Student: What is the target, and where does the binder sit?

Tutor: It is a Paenibacillus response regulator, possibly just one domain. A nanobody covers a site made of helices, a short strand and nearby loops.

Student: Here is the target: MEAGIHREFPTMSKKINENINVALVDRDSEWCCRFAKLLETETDIHLINTSATKEEAVRASLQLDVDVVVVNATLQPSGCDGLDATKDILAKKDVPVITVASSADPEVIVEAITVGAVNFISKADM

And the starting nanobody: QVQLQESGGGLVQTGGSLRLSCKASGRIDDIYIMAWSRQAPGKQREFVASIEVEDGETYYSGSVKGRFTVSRDNAKETVYLQMNDLKPEDSAVYYCAAIFLTEDGPYWIANFYWGRGTQVTVSS

Backbone model:
Amino acid sequence: MEAGIHREFPTMSKKINENINVALVDRDSEWCCRFAKLLETETDIHLINTSATKEEAVRASLQLDVDVVVVNATLQPSGCDGLDATKDILAKKDVPVITVASSADPEVIVEAITVGAVNFISKADM
Amino acid sequence: QVQLQESGGGLVQTGGSLRLSCKASGRIDDIYIMAWSRQAPGKQREFVASIEVEDGETYYSGSVKGRFTVSRDNAKETVYLQMNDLKPEDSAVYYCAAIFLTEDGPYWIANFYWGRGTQVTVSS
């Protein structure tokens, strides 16, 4: 679990000698914990917020000093609220958004590009 | 790493046609998807079309379906966007993207690489 996430974050934020603040939007509390632990290996990347809904994500993105938002494509079982959250965030703030999803299927990746995400991470059942 | 160079943009009248090209160079063997997007002034970038490099499966946005065709050459180095029956609302900068899928531990990462874009202007 090493190179990919590091490449995503530094590329999206060009802060020199500064910390990178990350907001995560996902309803899966176990994944949120794993993601937080993943980021702990980096001294300059911090998870400063977790949200579970589109409305919380938009509010946090505007109110907090967020450098990168990581958004699950699916926030509800029946819908694509993460895609809507991404659109709403980008309509109001110029911040890189990375999509996270349970699979790396072409349709999911194309949806991420469609909503304006700059990168994509699969949760992959491995 | 991969580099992308778009070409073929220009000025065309309503109802006309253009063919865009996107040449990929560098580490191109592992490209998963090649895609086209576009951005008009004051608007968000929007998806236009994509093609899975190995299988040749194509996807189109509703606004261009039936008018645009994405394809690739035999060497899988160049992707084309044939644009027919162009309308003023198709005016935009068109960007090519290459999408790589790599494994990193238990996760798959899709990385997006973008070209510089090529301007398409459709006049009345």

How are variants judged?

Tutor: Each is compared with the template, the best design so far. Structures and outcomes alike are computed, not measured. Numbering is sequential along each chain, not by an antibody scheme, and replacements are always in the binder.

Student: What does D104R+W108E do in CDR3?

Tutor: D104 hydrogen-bonds to the backbone of target A3 and G4, while W108 pairs backbones with target S122. The variant is predicted to stabilize the complex and becomes the template. R104 forms a salt bridge with target E8, and E108 keeps the pairing while adding a hydrogen bond to S122. Either could help.

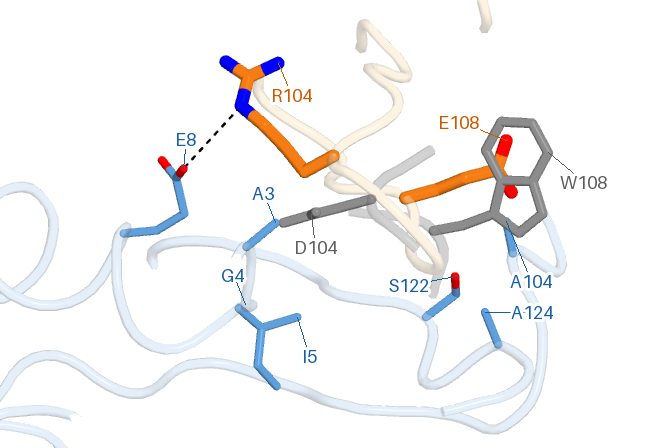
D104R+W108E near target E8 and S122, with old side chains gray, new ones orange and target residues blue. The close-ups each come from a single predicted structure, whose polar contacts are dashed; some don't hold up in repeat predictions, and the text doesn't count them.

Student: And Y32K+I109Y+A110V?

Tutor: Y32, in CDR1, hydrogen-bonds to target A104's backbone. In CDR3, I109 touches target E8, and A110 meets target I109 and pairs backbones with F120. The predicted effect is neutral, so the template stays. Y109 hydrogen-bonds to E8 and V110 keeps the pairing, but K32 loses contact. Gains and losses may cancel.

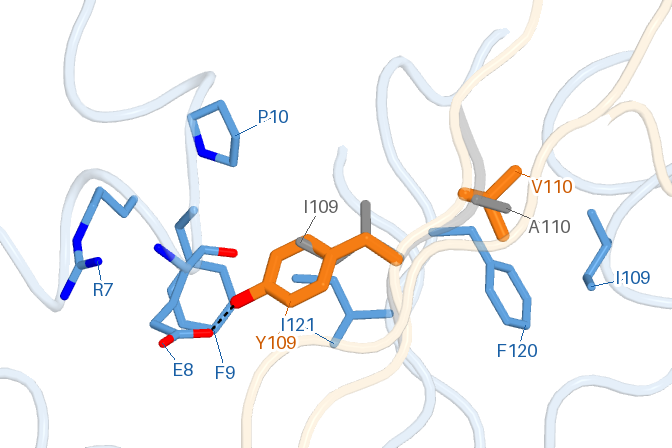
I109Y+A110V beside target E8, I109 and F120.

Student: What about L101I+Y107I+F112Y, all in CDR3?

Tutor: L101 touches target A104, Y107 lies against target G4, I5 and I121, and F112 rests on target I113, V118 and N119. This is predicted to destabilize the complex. Y112 gains a hydrogen bond to target A117's backbone, but I101 loses A104 and I107 retains only I121, so lost packing may dominate.

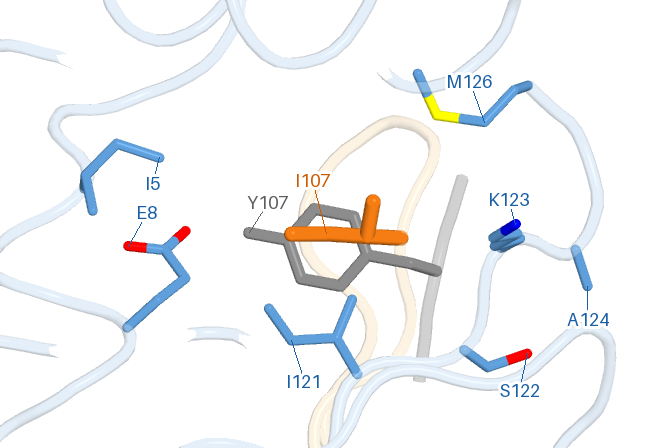
Y107I with target I5 and I121.

Student: How does R104K+P106R+F112I fare?

Tutor: R104 bridges to target E8, binder P106 grazes target K123 through D125, and F112 covers target I113, V118 and N119. The predicted effect is strongly negative. R106 reaches D125, but K104 loses the salt bridge and sits near the positive target R7, while I112 keeps only I113. Both losses plausibly matter.

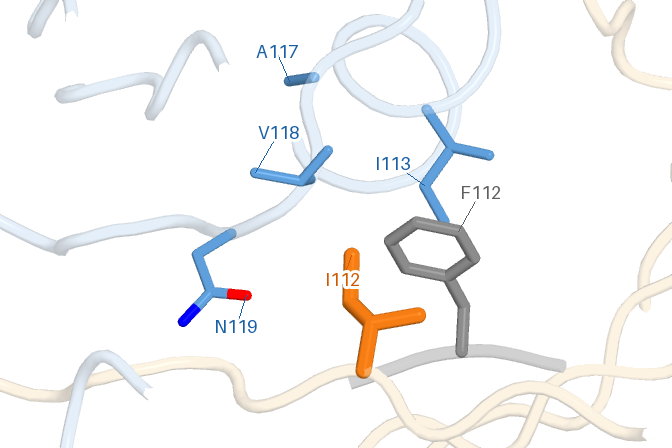
F112I facing target I113, V118 and N119.

Student: And Y59N+Y107W?

Tutor: Y59, in CDR2, contacts target P106 and E107; Y107 hydrogen-bonds to the backbone of target G4 and I5. Predicted stability is essentially unchanged, and the template stands. N59 hardly reaches E107. W107 loses the hydrogen bonds but spreads over target I5, W31, I121, K123 and M126, perhaps compensating.

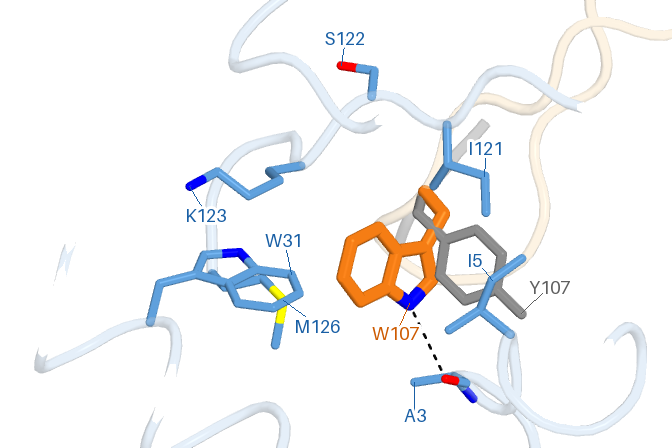
Y107W among target I5, W31, I121 and M126.

Student: What happens with Y107I+E108F+F112M?

Tutor: Y107 spans target G4, I5 and I121, E108 pairs with target S122, and F112 covers target I113, V118 and N119. A large destabilization is predicted. I107 holds only I121, F108 touches S122 without hydrogen bonds, and M112 shifts to target V110 and I113. CDR3 seems to loosen along the strand.

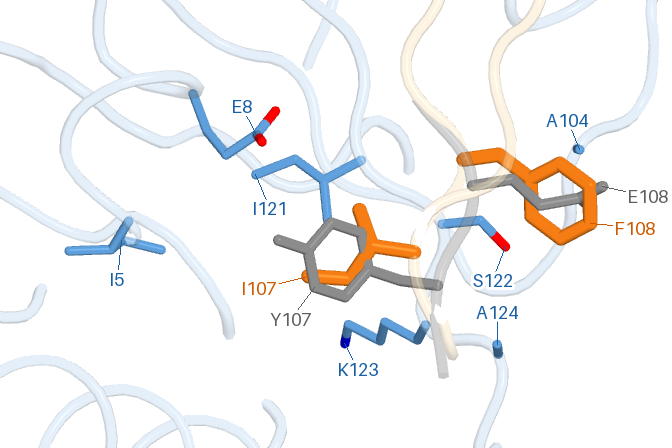
Y107I+E108F by target I121 and S122.

Student: What about D55S+T102I+P106G?

Tutor: D55 in CDR2 and T102 in CDR3 have no stable contacts, and binder P106 only skims target K123 through D125. The predicted effect is positive, making this the template. The new residues hardly touch the target, but Y107 gains packing and a hydrogen bond with target E8. Glycine may let the loop settle differently, though nothing isolates it.

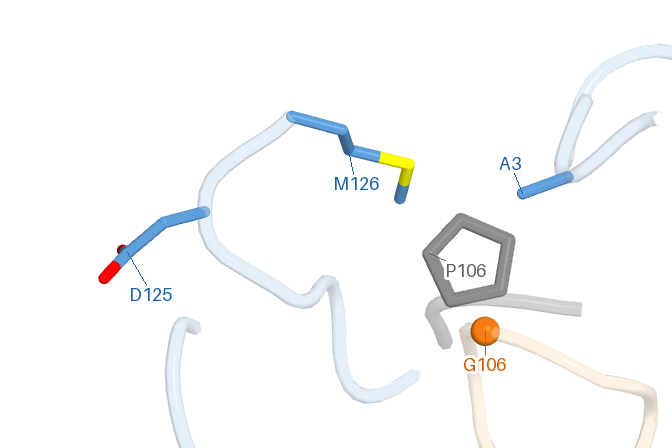
P106G near target A3, D125 and M126.

Student: And I33M+S50L+N111L?

Tutor: I33, in CDR1, rests on target P106 and V110; S50, in CDR2, brushes that valine; N111, in CDR3, hydrogen-bonds to target N119. These are predicted to destabilize the complex greatly. The binder shifts, losing the N119 bond and framework S37's bond to target T114. M33 and L50 both touch the target's helix, so their bulk may displace it.

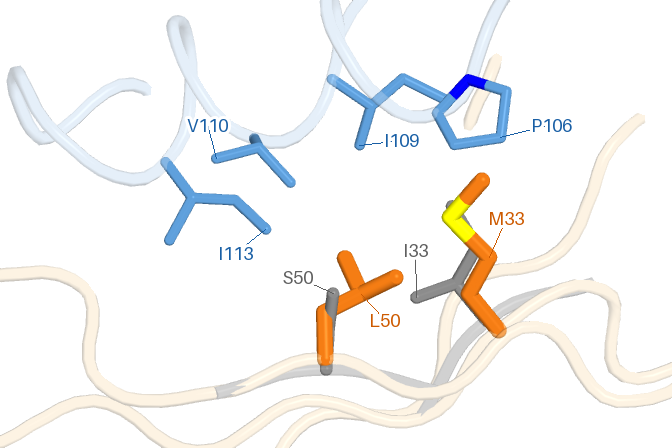
I33M+S50L by target P106, I109 and V110, with the old binder superimposed on the new pose.

Student: How about I109L+N111W?

Tutor: Binder I109 contacts target E8, and N111 bonds to target N119. Here the predicted effect is negative. L109 adds target F9, but W111 scarcely meets N119, and Y107 leaves target G4 and I5. Losing the polar partner for N119 may contribute.

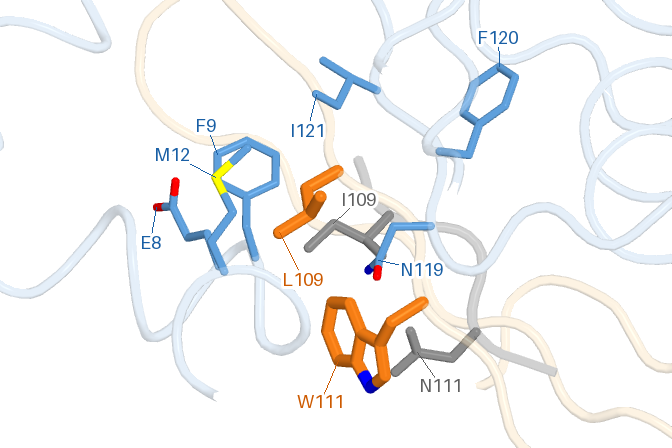
I109L+N111W near target E8, F9 and N119.

Student: And E52V+R104F+E108S?

Tutor: E52, in CDR2, grazes target P106, R104 bridges to target E8, and E108 pairs with target S122. The combination is predicted to destabilize the complex. V52 packs against that proline, and S108 keeps its pairing and bonds to target D125. However, F104 cannot form a salt bridge and Y107 loses its bond to E8, possibly outweighing the gains.

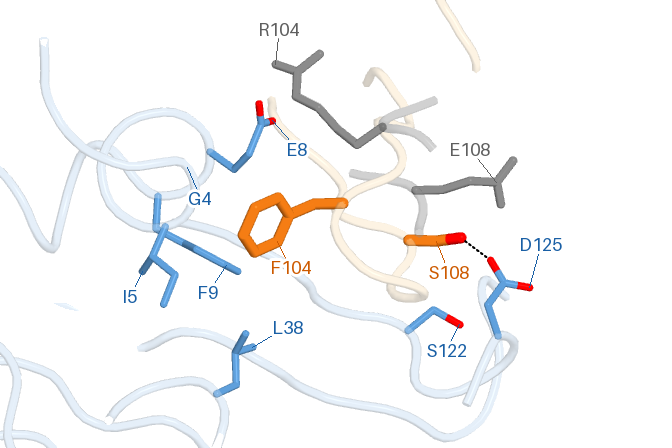
R104F+E108S with target G4, E8, S122 and D125.

Student: What does I33F+Y107D do?

Tutor: I33 sits on target P106 and V110, and Y107 engages target G4, I5, E8 and I121. The predicted effect is sharply negative. No reliable binding arrangement emerges, so contacts cannot explain it. Crowding by F33, or repulsion between D107 and target E8, is only a guess.

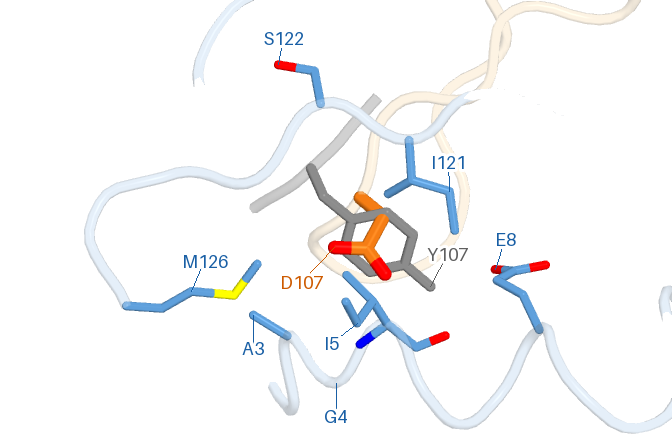
Y107D near target I5, E8 and I121, with the variant superimposed on the template's pose.

Student: And Y59V+R104L?

Tutor: Y59 leans on target E107, and R104 bridges to target E8. This pair is predicted to destabilize the complex severely. Both new residues still touch those partners, but the salt bridge goes, as does Y107's hold on target G4, I5 and E8. Leucine probably suits this acidic spot poorly, though V59 may share responsibility.

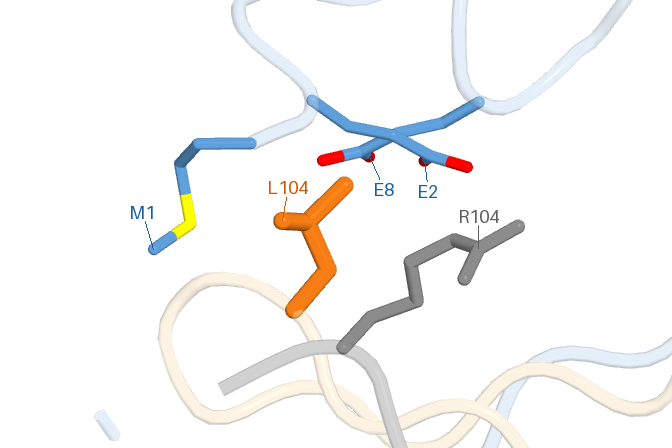
R104L beside target M1, E2 and E8.

Student: What about L101M+F112M?

Tutor: L101 contacts target A104, and F112 contacts target I113 and V118. The predicted effect is negative and large. M101 barely reaches A104, M112 loses V118, and binder S37 loses its bond to target T114. Flexible methionines may fill these places less snugly.

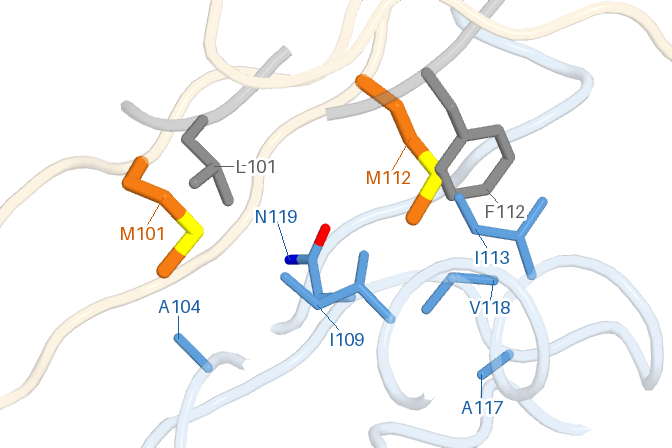
L101M+F112M near target A104, I113 and V118.

Student: And Y59R+N111L+F112Y?

Tutor: Y59 touches target E107, N111 bonds to target N119, and F112 lies on target I113 and V118. Destabilization is predicted. R59 gains a salt bridge with E107, and Y112 bonds to the backbone of target A117 and V118. Yet L111 loses the N119 bond and Y107 again loses target G4, I5 and E8, which may cost more.

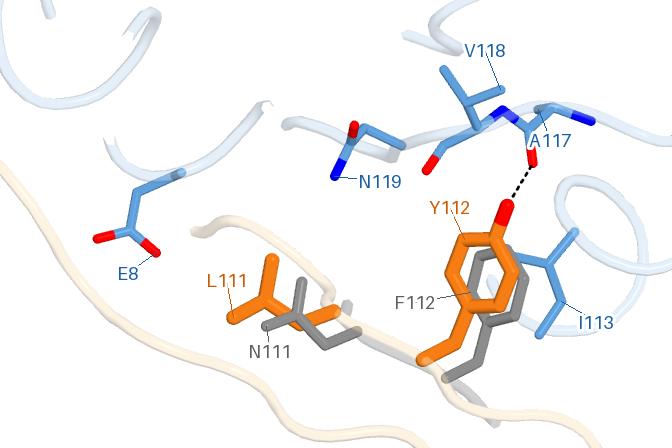
N111L+F112Y with target A117, V118 and N119.

Student: What happens with E52V+E103R+F112H?

Tutor: E52 brushes target P106, E103 in CDR3 has no lasting contact, and F112 rests on target I113 and V118. The variant is predicted to stabilize the complex and becomes the template. V52 packs on the proline, H112 keeps both partners, and R103 makes no steady contact. However, R104 loses its salt bridge and nears target R7, and Y107 leaves target G4 and I5, so contacts explain the gain poorly.

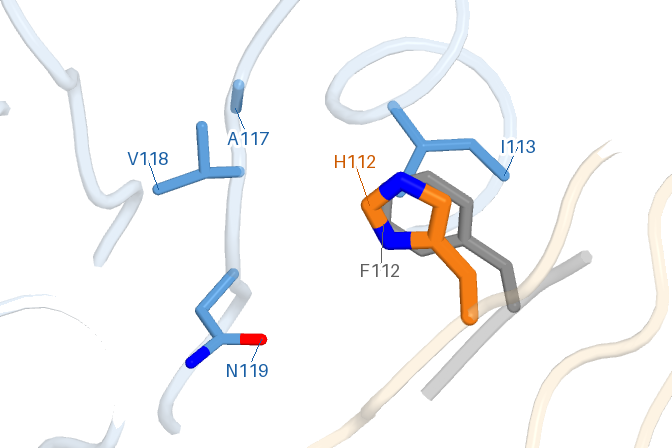
F112H against target I113 and V118.

Student: Which design is best overall?

Tutor: That last one, carrying E52V+D55S+T102I+E103R+D104R+P106G+W108E+F112H. It is predicted to stabilize the complex far more than the starting design, with moderate confidence in the interface.

Its sequence is: QVQLQESGGGLVQTGGSLRLSCKASGRIDDIYIMAWSRQAPGKQREFVASIVVESGETYYSGSVKGRFTVSRDNAKETVYLQMNDLKPEDSAVYYCAAIFLIRRGGYEIANHYWGRGTQVTVSS

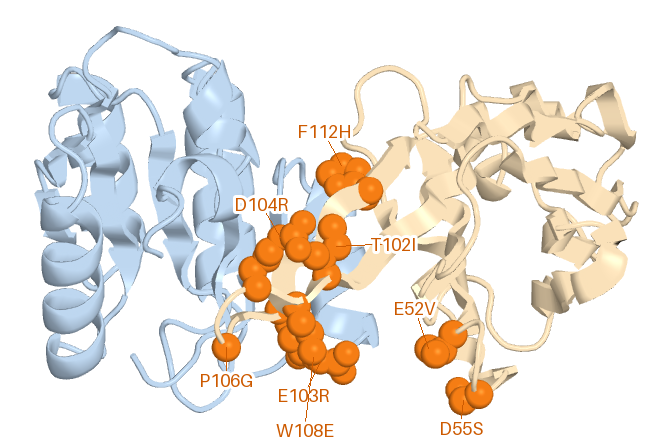
The final complex, with the target pale blue, the binder pale orange and changed side chains as orange spheres.

Student: So what does this target want?

Tutor: The predictions favor nonpolar cover of target P106, I109, V110 and I113 by binder I33, F47, V52 and I99, with L101 against target A104. They also favor backbone pairing from binder 108 and 110 to target S122 and F120.

Since replacements always come in groups, individual preferences are inferences. Binder 112 seems to need a ring, histidine or phenylalanine, over target I113 and V118, and binder 107 a large aromatic beside target I121. Arginine is favored at binder 104, although its salt bridge does not persist, and asparagine at 111 near target N119.

The predictions discourage aliphatic residues at binder 112, isoleucine or aspartate at 107, hydrophobic residues at 104 or 111, and extra bulk at 33. Even tyrosine at 112, despite its added hydrogen bonding, appears only in variants predicted to destabilize the complex.